Tuning a minibinder against a PIN domain protein

The target is a PIN domain-containing protein from the Rhizobium/Agrobacterium group.

Target sequence: MILVDTSIWIDHFHSLDARLQSLLEQKQVLVHPFVIGEIGLGNLRQYDLVMQSMKRLHSIGKASDDDVLYFIRSNKLQGAGIGYVDAHLAAAAMLTPGTYLWTRDKRLQRIVENLGISPRL

Starting binder: MSEAKELIKKIAEAFREELEEAEEEGDEERAERLRELVEALEELAEEIEDPETEIEVSREVIRAIRENDDGPLAALYIVFLEELIEEMQ

Modelled complex:
Amino acid sequence: MILVDTSIWIDHFHSLDARLQSLLEQKQVLVHPFVIGEIGLGNLRQYDLVMQSMKRLHSIGKASDDDVLYFIRSNKLQGAGIGYVDAHLAAAAMLTPGTYLWTRDKRLQRIVENLGISPRL
Amino acid sequence: MSEAKELIKKIAEAFREELEEAEEEGDEERAERLRELVEALEELAEEIEDPETEIEVSREVIRAIRENDDGPLAALYIVFLEELIEEMQ
């Protein structure tokens, strides 16, 4: 299963991403509750229909804030240049067997590679 | 009104808004595809009269979207329709 980063969704809404479309058709996409929230803060065309559609995708389980703080400390992510939402996504993927985090952010990509959760796309 | 019929009508409205934008931008090729798609979806939505046709029409809507639109939101609408069909079975 592939957990998809917010920026990949936003880029897809602007210009079709054939790989994301293929993953959606294969039912291999997971969505994080915080990704839905970040998309919901955007200036979306067809806002209600997109948000309703996103909510029907399979959701990954959100890690607790305490678990994410432990994850940050244990993996030495302090000062790594990623946001708290990024840390939530990485933690959720690590806690969910068979799940990989797809991102194009260079800092987050390096972290997911080191954690062994980078997808083969 | 059935949940699928309601969803199909909302999708048709969304494509009609995109059609209006394509017309304003002068994108005639995209406008023609969207015009055909909106007409097909509106006709298909009116064909739903019972649960058996609801599933069949929803599958036809998915095909119509795939054949006439390659935009980024189409894949989400298809996923939404597919999940709805699965719930009806």
């Amino acid at each position: 299963m592939i957990l998809v980063d917010t920026s990949i969704w936003i880029d897809h809404f602007h210009s079709l991403d054939a790989r994301l479309q293929s993953l959606l058709e294969q039912k291999q996409v997971l969505v994080h509750p915080f990704v839905i929230g970040e998309i919901g803060l955007g200036n979306l065309r067809q806002y209600d229909l997109v948000m309703q559609s996103m909510k029907r995708l399979h959701s990954i389980g959100k890690a607790s804030d305490d678990d994410v703080l432990y994850f940050i400390r244990s993996n030495k992510l302090q000062g790594a240049g990623i946001g708290y939402v990024d840390a939530h996504l990485a933690a959720a993927a690590m806690l969910t067997p068979g799940t990989y985090l797809w991102t194009r952010d260079k800092r987050l990509q390096r972290i997911v590679e080191n954690l062994g959760i980078s997808p083969r796309l | 009104m059935s949940e699928a019929k309601e969803l199909i009508k909302k999708i048709a409205e969304a494509f009609r808004e995109e059609l209006e934008e394509a017309e304003e931008e002068g994108d005639e090729e995209r406008a023609e595809r969207l015009r055909e798609l909106v007409e097909a979806l509106e006709e298909l939505a009116e064909e739903i009269e019972d649960p058996e046709t609801e599933i069949e029409v929803s599958r036809e809507v998915i095909r119509a979207i795939r054949e006439n639109d390659d935009g980024p939101l189409a894949a989400l609408y298809i996923v939404f329709l597919e999940e709805l069909i699965e719930e009806m079975q």

All structures here are predictions, and each outcome is computed from the modelled interface rather than measured.

Candidate 1 carries Arg30Gln and Pro72Met, and the model rates it far less likely to bind than the starting design, our first incumbent. Binder Pro72, in helix 4, nestles against target His12, Phe13 and Leu16, with a backbone hydrogen bond to His12, whereas binder Arg30 has no lasting contact. The mutant cannot be placed reliably on the target. A flexible methionine may fit poorly where a compact ring sat, though either mutation could be responsible.

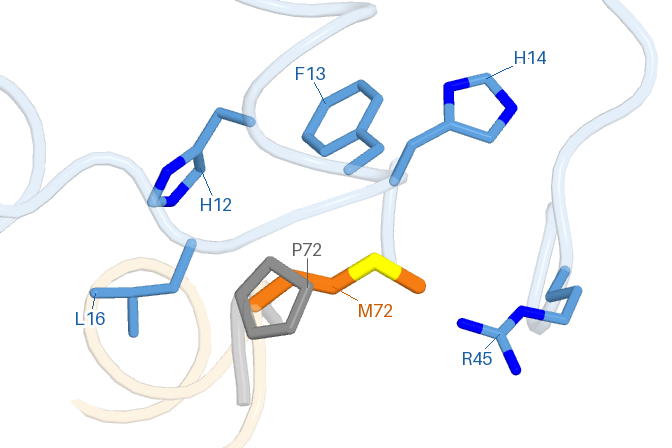
Pro72Met near target His12, Phe13 and Leu16, with the old side chain gray, the new one orange and target residues blue. Only one of the repeated predictions is pictured each time, with dashes for its possible hydrogen bonds; a bond that most other predictions lack is treated as absent in the text.

Candidate 2 combines Lys10Leu, Ala75Leu, Leu76Glu and Glu82Leu, and is predicted to impair binding severely. No trustworthy complex emerges. In the incumbent, Lys10 and Glu82 only graze the target, Ala75 rests on target Leu24, and Leu76 lies among target Trp9, Phe13, Ser53, Met54 and Leu57. Burying a carboxylate in that largely nonpolar patch is a plausible cause.

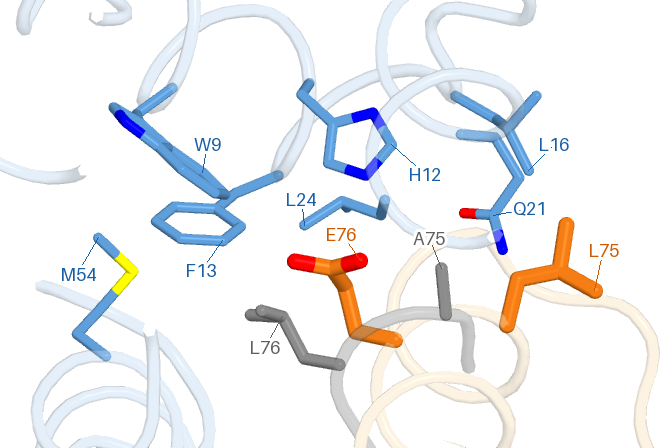
Leu76Glu and Ala75Leu with target Trp9, Phe13, Leu24 and Met54.

Candidate 3, with Phe80Ala and Glu86Asp, comes out ahead in the prediction and becomes the incumbent. Binder Phe80 spans target Leu49, Gln52, Ser53 and Arg56, while alanine reaches only Ser53 and Arg56. The shorter acid at position 86 loses the salt bridge to target Lys27. In exchange, binder Lys10 and Glu83 hydrogen-bond to target Gln52 and His58 respectively, and binder Leu84 meets target Arg56. Removing the bulky ring may let its neighbours settle closer.

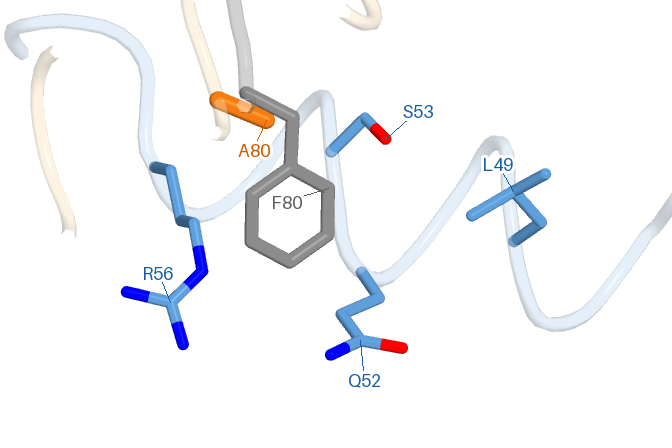
Phe80Ala with target Leu49, Gln52, Ser53 and Arg56.

Candidate 4 introduces Glu17Thr and Glu83Arg, and is predicted to weaken binding. The short threonine loses the hydrogen bond to target Gln46. Binder Arg83 still bonds to target His58 but no longer lies against target Arg56, perhaps because like charges repel.

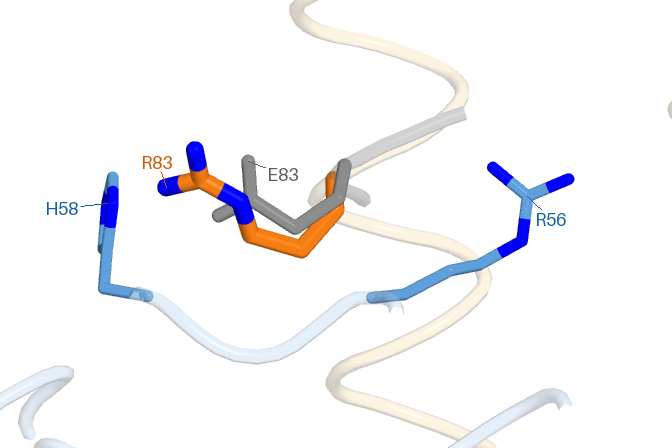
Glu83Arg with target Arg56 and His58.

Candidate 5 pairs Glu21Lys with Leu76Gln and falls far behind in the prediction. The incumbent's Glu21 forms a salt bridge with target Arg45, and its Leu76 covers target Val50, Ser53, Met54 and Leu57. The mutant has no dependable placement, which could reflect the charge reversal, a polar amide in a greasy site, or both.

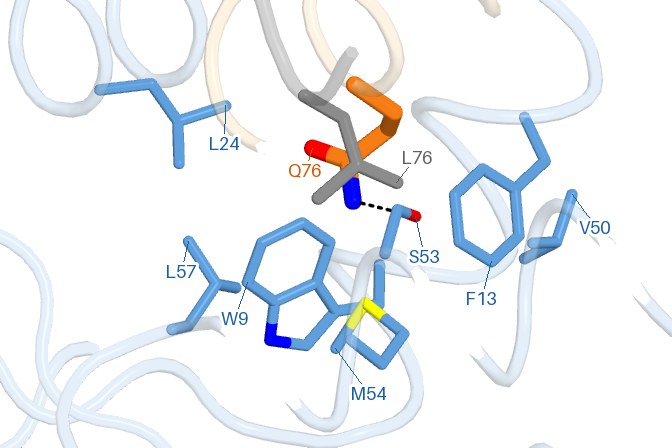
Leu76Gln with target Val50, Ser53, Met54 and Leu57.

Candidate 6 brings Glu3Pro, Lys10Pro, Ala80Val and Leu84Arg, and is less likely to bind, by the model. The prolines remove a salt bridge to target Arg56 and a hydrogen bond to target Gln52, and may distort helix 1, since proline lacks a backbone amide hydrogen. Binder Val80 keeps alanine's partners, while Arg84 only skims target Arg56. New salt bridges from binder Glu6 and Glu18 apparently do not compensate.

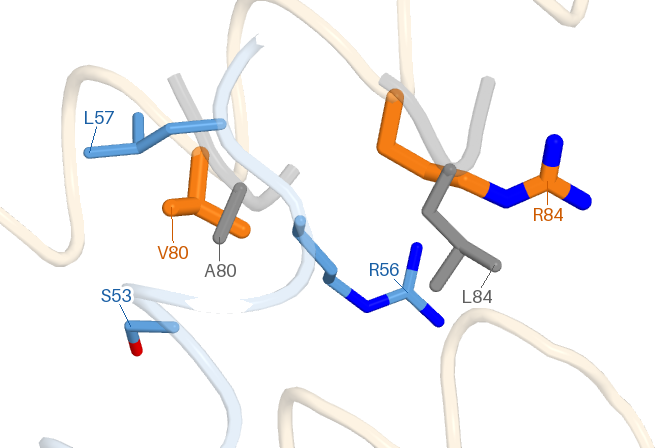
Ala80Val and Leu84Arg with target Ser53, Arg56 and Leu57.

Candidate 7, Ile11Thr with Ala80Gln, is predicted to weaken binding greatly. Threonine gives up most of isoleucine's nonpolar contact with target Leu49. Glutamine adds a hydrogen bond to target Ser53, but the one from binder Lys10 to target Gln52 disappears. Both lost packing and renewed bulk at position 80 may contribute.

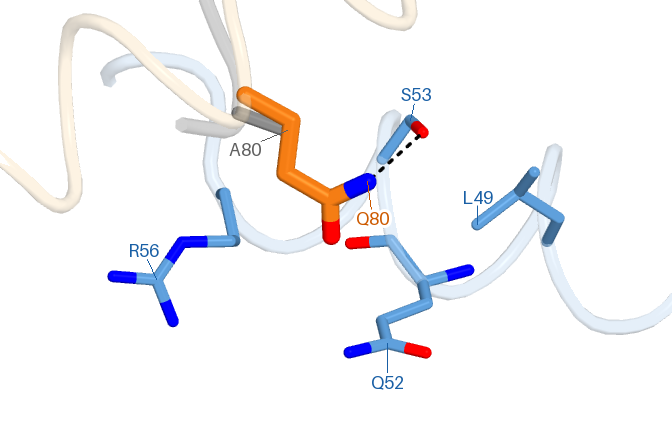
Ala80Gln with target Leu49, Gln52, Ser53 and Arg56.

Candidate 8, Glu18Leu with Glu21Tyr, is predicted to improve binding, and both mutations are carried forward. Tyrosine lies against target Arg45 in place of the salt bridge. Binder position 18, previously out of steady contact, now brushes target Arg45 and Gln46. That glutamine also gains hydrogen bonds with the binder's Ala14 backbone and Tyr77, so the benefit may be indirect.

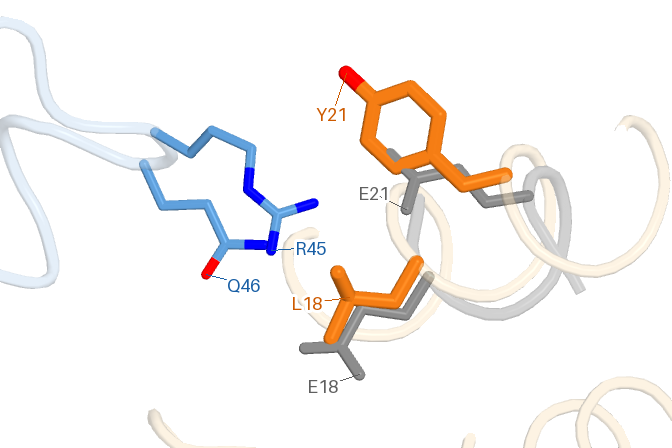
Glu21Tyr and Glu18Leu with target Arg45 and Gln46.

Candidate 9 makes Glu3Arg and Leu76Gln, and by the model is far less likely to bind than the new incumbent. Binder Glu3 normally pairs with target Arg56, which an arginine should repel, and glutamine again replaces the leucine facing target Val50, Met54 and Leu57. As with the earlier polar replacements of Leu76, no reliable arrangement is found.

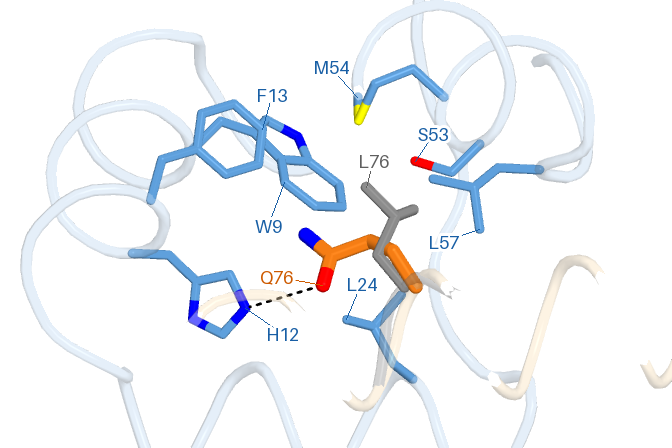
Leu76Gln with target Phe13, Ser53, Met54 and Leu57.

Candidate 10 tries Leu73Ile and Asp86Glu, and comes out far behind in the prediction. In this incumbent Asp86 does reach target Lys27, and glutamate keeps that salt bridge. The clearer change is at binder position 73, where leucine sits snugly on target Phe13 and Val50 but isoleucine hardly reaches them. Branching next to the backbone may be the wrong shape here, despite the similar hydrophobicity.

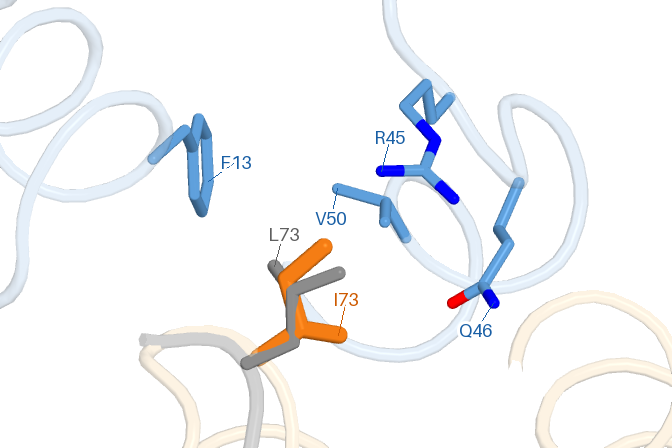
Leu73Ile with target Phe13, Gln46 and Val50.

Candidate 11 contains Leu76Pro and Leu84Tyr, and is predicted to impair binding severely. The model cannot settle on a complex. The incumbent's Leu84 makes only glancing contact with target Arg56, so suspicion falls on the proline, which removes the leucine from the nonpolar patch and may kink helix 4.

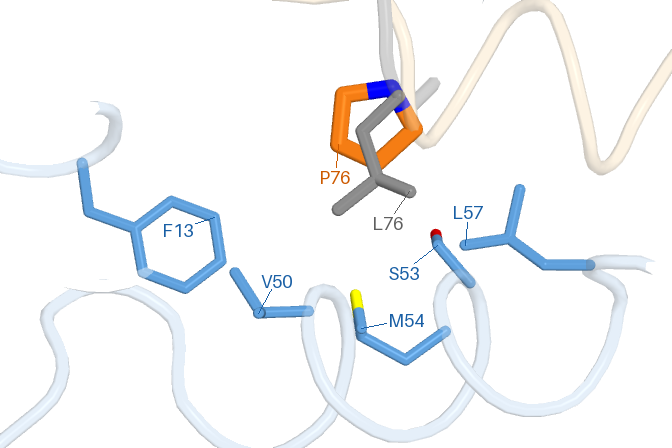
Leu76Pro, overlaid on the earlier design's pose, with target Phe13, Val50, Met54 and Leu57.

Candidate 12 combines Lys10Ala, Tyr21Glu, Ala74Lys and Ala75Gly. It is predicted to strengthen binding and takes over as incumbent. Binder Ala10 trades the hydrogen bond to target Gln52 for contact with target Leu49, and Glu21 restores the salt bridge to target Arg45. Binder Gly75 exchanges packing against target Gln21 and Leu24 for a backbone hydrogen bond to Gln21, while binder Lys74 finds no steady partner. Elsewhere, binder Arg66 pairs with target Glu25, and Pro72 shifts from target His12 to His14 and Ser15. The gain cannot be assigned to any one mutation.

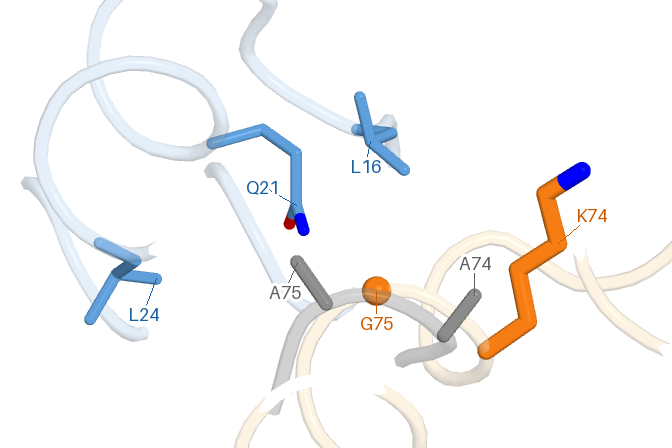
Ala75Gly and Ala74Lys with target Leu16, Gln21 and Leu24.

Candidate 13, with Leu18Glu and Leu19Ala, is much less likely to bind, by the model. Neither new side chain steadily touches the target, and of the old ones only Leu18 did, lightly. Yet binder Ala10 leaves target Leu49, Ala14 loses its bond to target Gln46, and Arg66 parts from target Glu25. The direct contacts explain little, and a change in how helix 1 sits is one possibility.

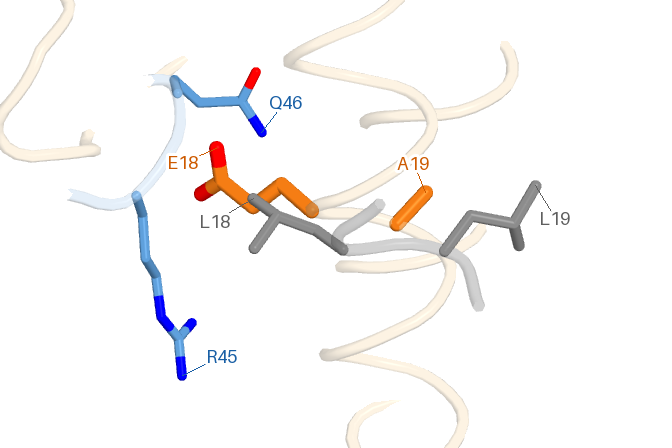
Leu18Glu and Leu19Ala with target Arg45 and Gln46.

Candidate 14 carries Glu3Arg, Glu17Arg, Tyr77Lys and Asp86Gln, and is predicted to weaken binding sharply. Binder Arg3 puts a positive charge beside target Arg56 where a salt bridge stood, and Gln86 drops the bridge to target Lys27. Binder Lys77 still reaches target Leu49 but lacks tyrosine's hydrogen bond to target Gln46, with which position 17 also loses its faint contact. Added positive charge probably suits this basic surface poorly.

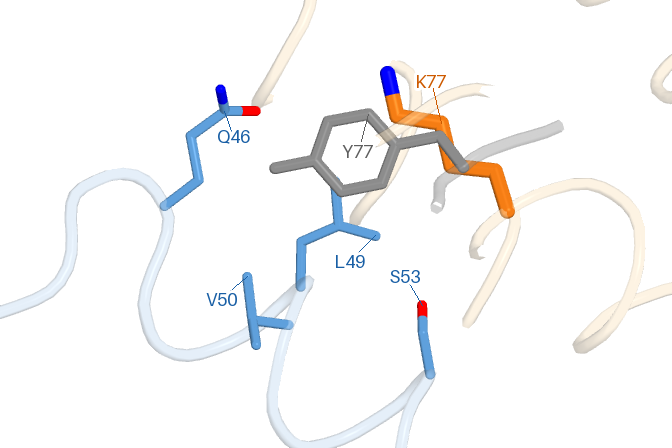
Tyr77Lys with target Gln46, Leu49, Val50 and Ser53.

Candidate 15 pairs Glu21Tyr with Val79Ala and comes out behind in the prediction. Tyrosine replaces the salt bridge to target Arg45 with a marginal contact. Alanine appears too short to cover target Leu24 as valine does, and either loss could account for the result.

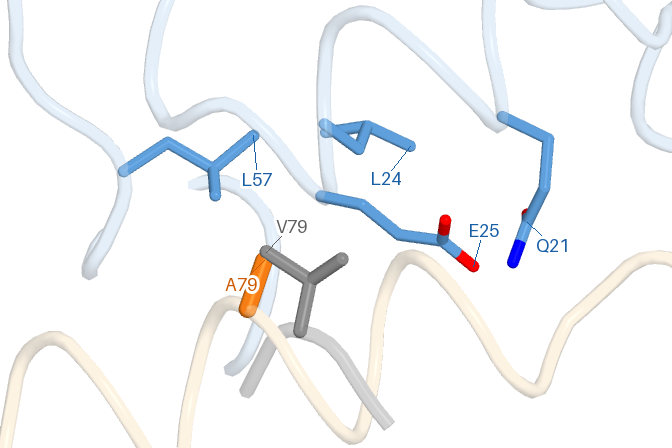
Val79Ala with target Gln21, Leu24, Glu25 and Leu57.

Candidate 16, Leu18Glu with Glu21Tyr, is predicted to impair binding greatly. Locally it looks attractive: binder Glu18 forms a salt bridge with target Arg45 and a hydrogen bond with target Gln46, while Tyr21 leans on Arg45. However, binder Ala10 and Arg66 lose their respective partners, target Leu49 and Glu25. New polar contacts need not improve an interface as a whole.

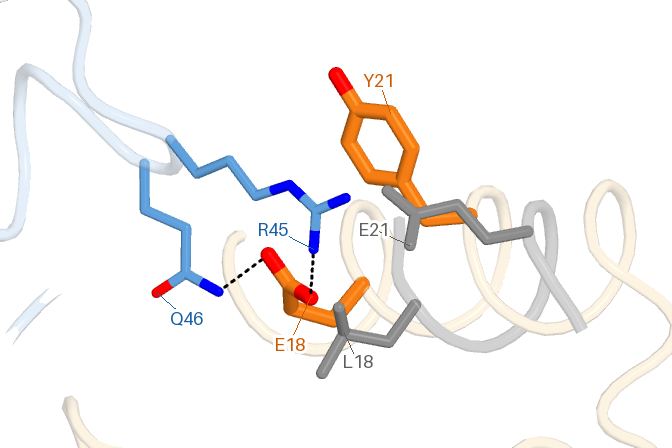
Leu18Glu and Glu21Tyr with target Arg45 and Gln46.

Candidate 17 joins Leu18Glu to Glu82Ser and lands far behind in the prediction. Binder position 82 goes from grazing target Glu25 to hydrogen-bonding with target Lys27. Binder Glu18 has no stable partner, however, and the links from Ala10 to target Leu49 and from the Ala14 backbone to target Gln46 vanish, again suggesting a disturbed helix 1.

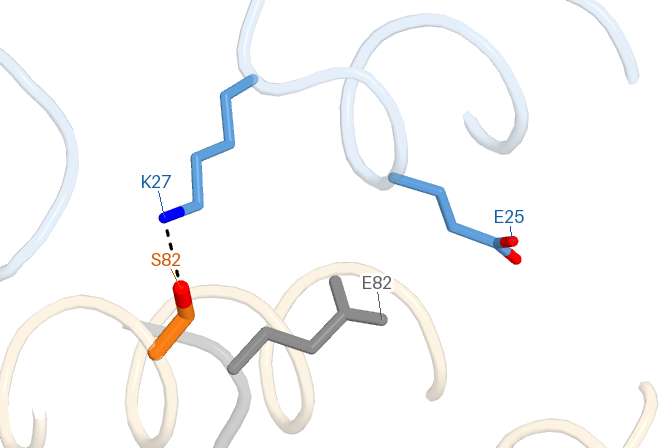
Glu82Ser with target Glu25 and Lys27.

Candidate 18, with Leu18Glu and Tyr77Phe, is far less likely to bind, by the model. Phenylalanine keeps the contact with target Leu49 but has no hydroxyl to offer target Gln46, and binder Glu18 again engages nothing steadily. Every candidate restoring this glutamate has fared much worse, which implicates it, although it never appears alone.

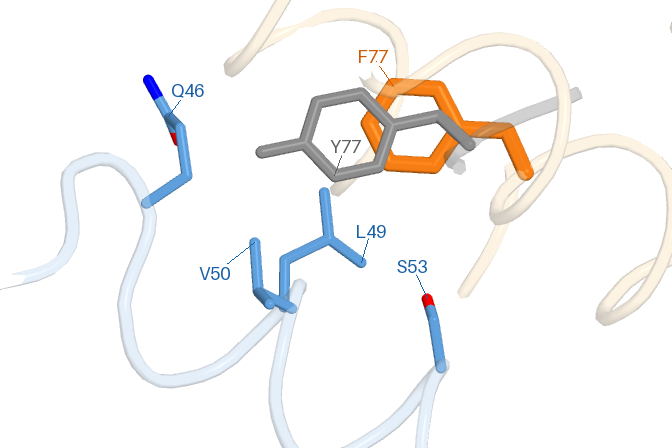
Tyr77Phe with target Gln46, Leu49, Val50 and Ser53.

Candidate 19 brings Ile11Glu, Ala14Ser, Val79Lys and Leu84Met, and is predicted to weaken binding greatly. Binder Ser14 maintains a hydrogen bond to target Gln46, and Met84 makes fuller contact with target Arg56. But binder Glu11 now sets a charge against target Leu49, and Lys79 lies over target Leu24 and Leu57, close to the like charge of target Lys27. These charges in formerly nonpolar positions are the likelier cost.

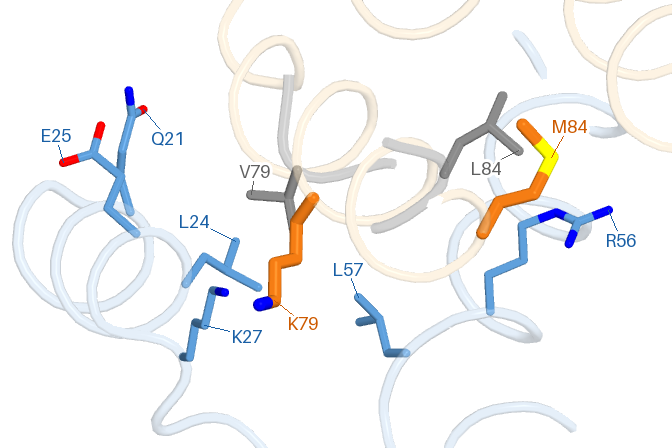
Val79Lys and Leu84Met with target Leu24, Lys27, Arg56 and Leu57.

The best design overall is candidate 12, which the model rates far more likely to bind than the start. Its net mutations are Lys10Ala, Glu18Leu, Ala74Lys, Ala75Gly, Phe80Ala and Glu86Asp.

Final binder: MSEAKELIKAIAEAFRELLEEAEEEGDEERAERLRELVEALEELAEEIEDPETEIEVSREVIRAIRENDDGPLKGLYIVALEELIDEMQ

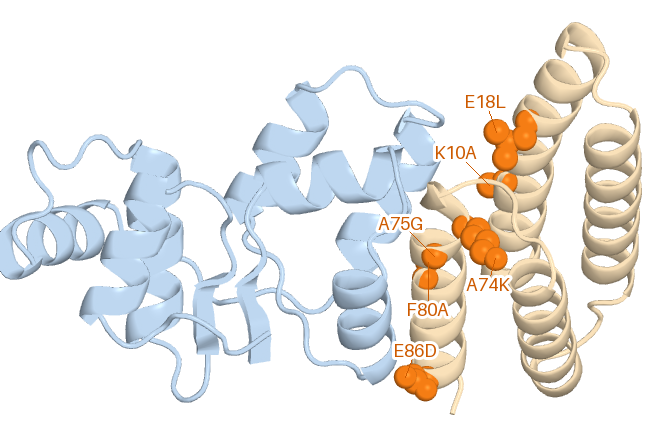
The whole final complex, with the target pale blue, the binder pale orange and side chains that differ from the start as orange spheres.

The predictions favor a binder whose helix 4 presents a well-fitted nonpolar face: Pro72 against target Phe13 and Leu16, Leu73 against target Phe13 and Val50, Leu76 against target Val50 and Met54, and Val79 against target Leu24. Small residues appear to suit binder positions 75 and 80, and Tyr77 offers both a ring for target Leu49 and a hydroxyl for target Gln46. On helix 1, they favor Ala10 and Ile11 beside target Leu49, Ala14 beside target Gln46, and leucine over glutamate at position 18.

Around this core, the favored charges complement the target: binder acids at 3 and 87 for target Arg56, at 21 for target Arg45 (though tyrosine can be accommodated), and at 83 and 86 for target Lys27, plus binder Arg66 for target Glu25. The predictions argue against polar residues or proline at binder position 76, charges at 11 and 79, isoleucine at 73, and positive side chains facing the target's arginines and lysine. Because every candidate changes several residues at once, these preferences are inferences, best supported for Leu76 and Leu18.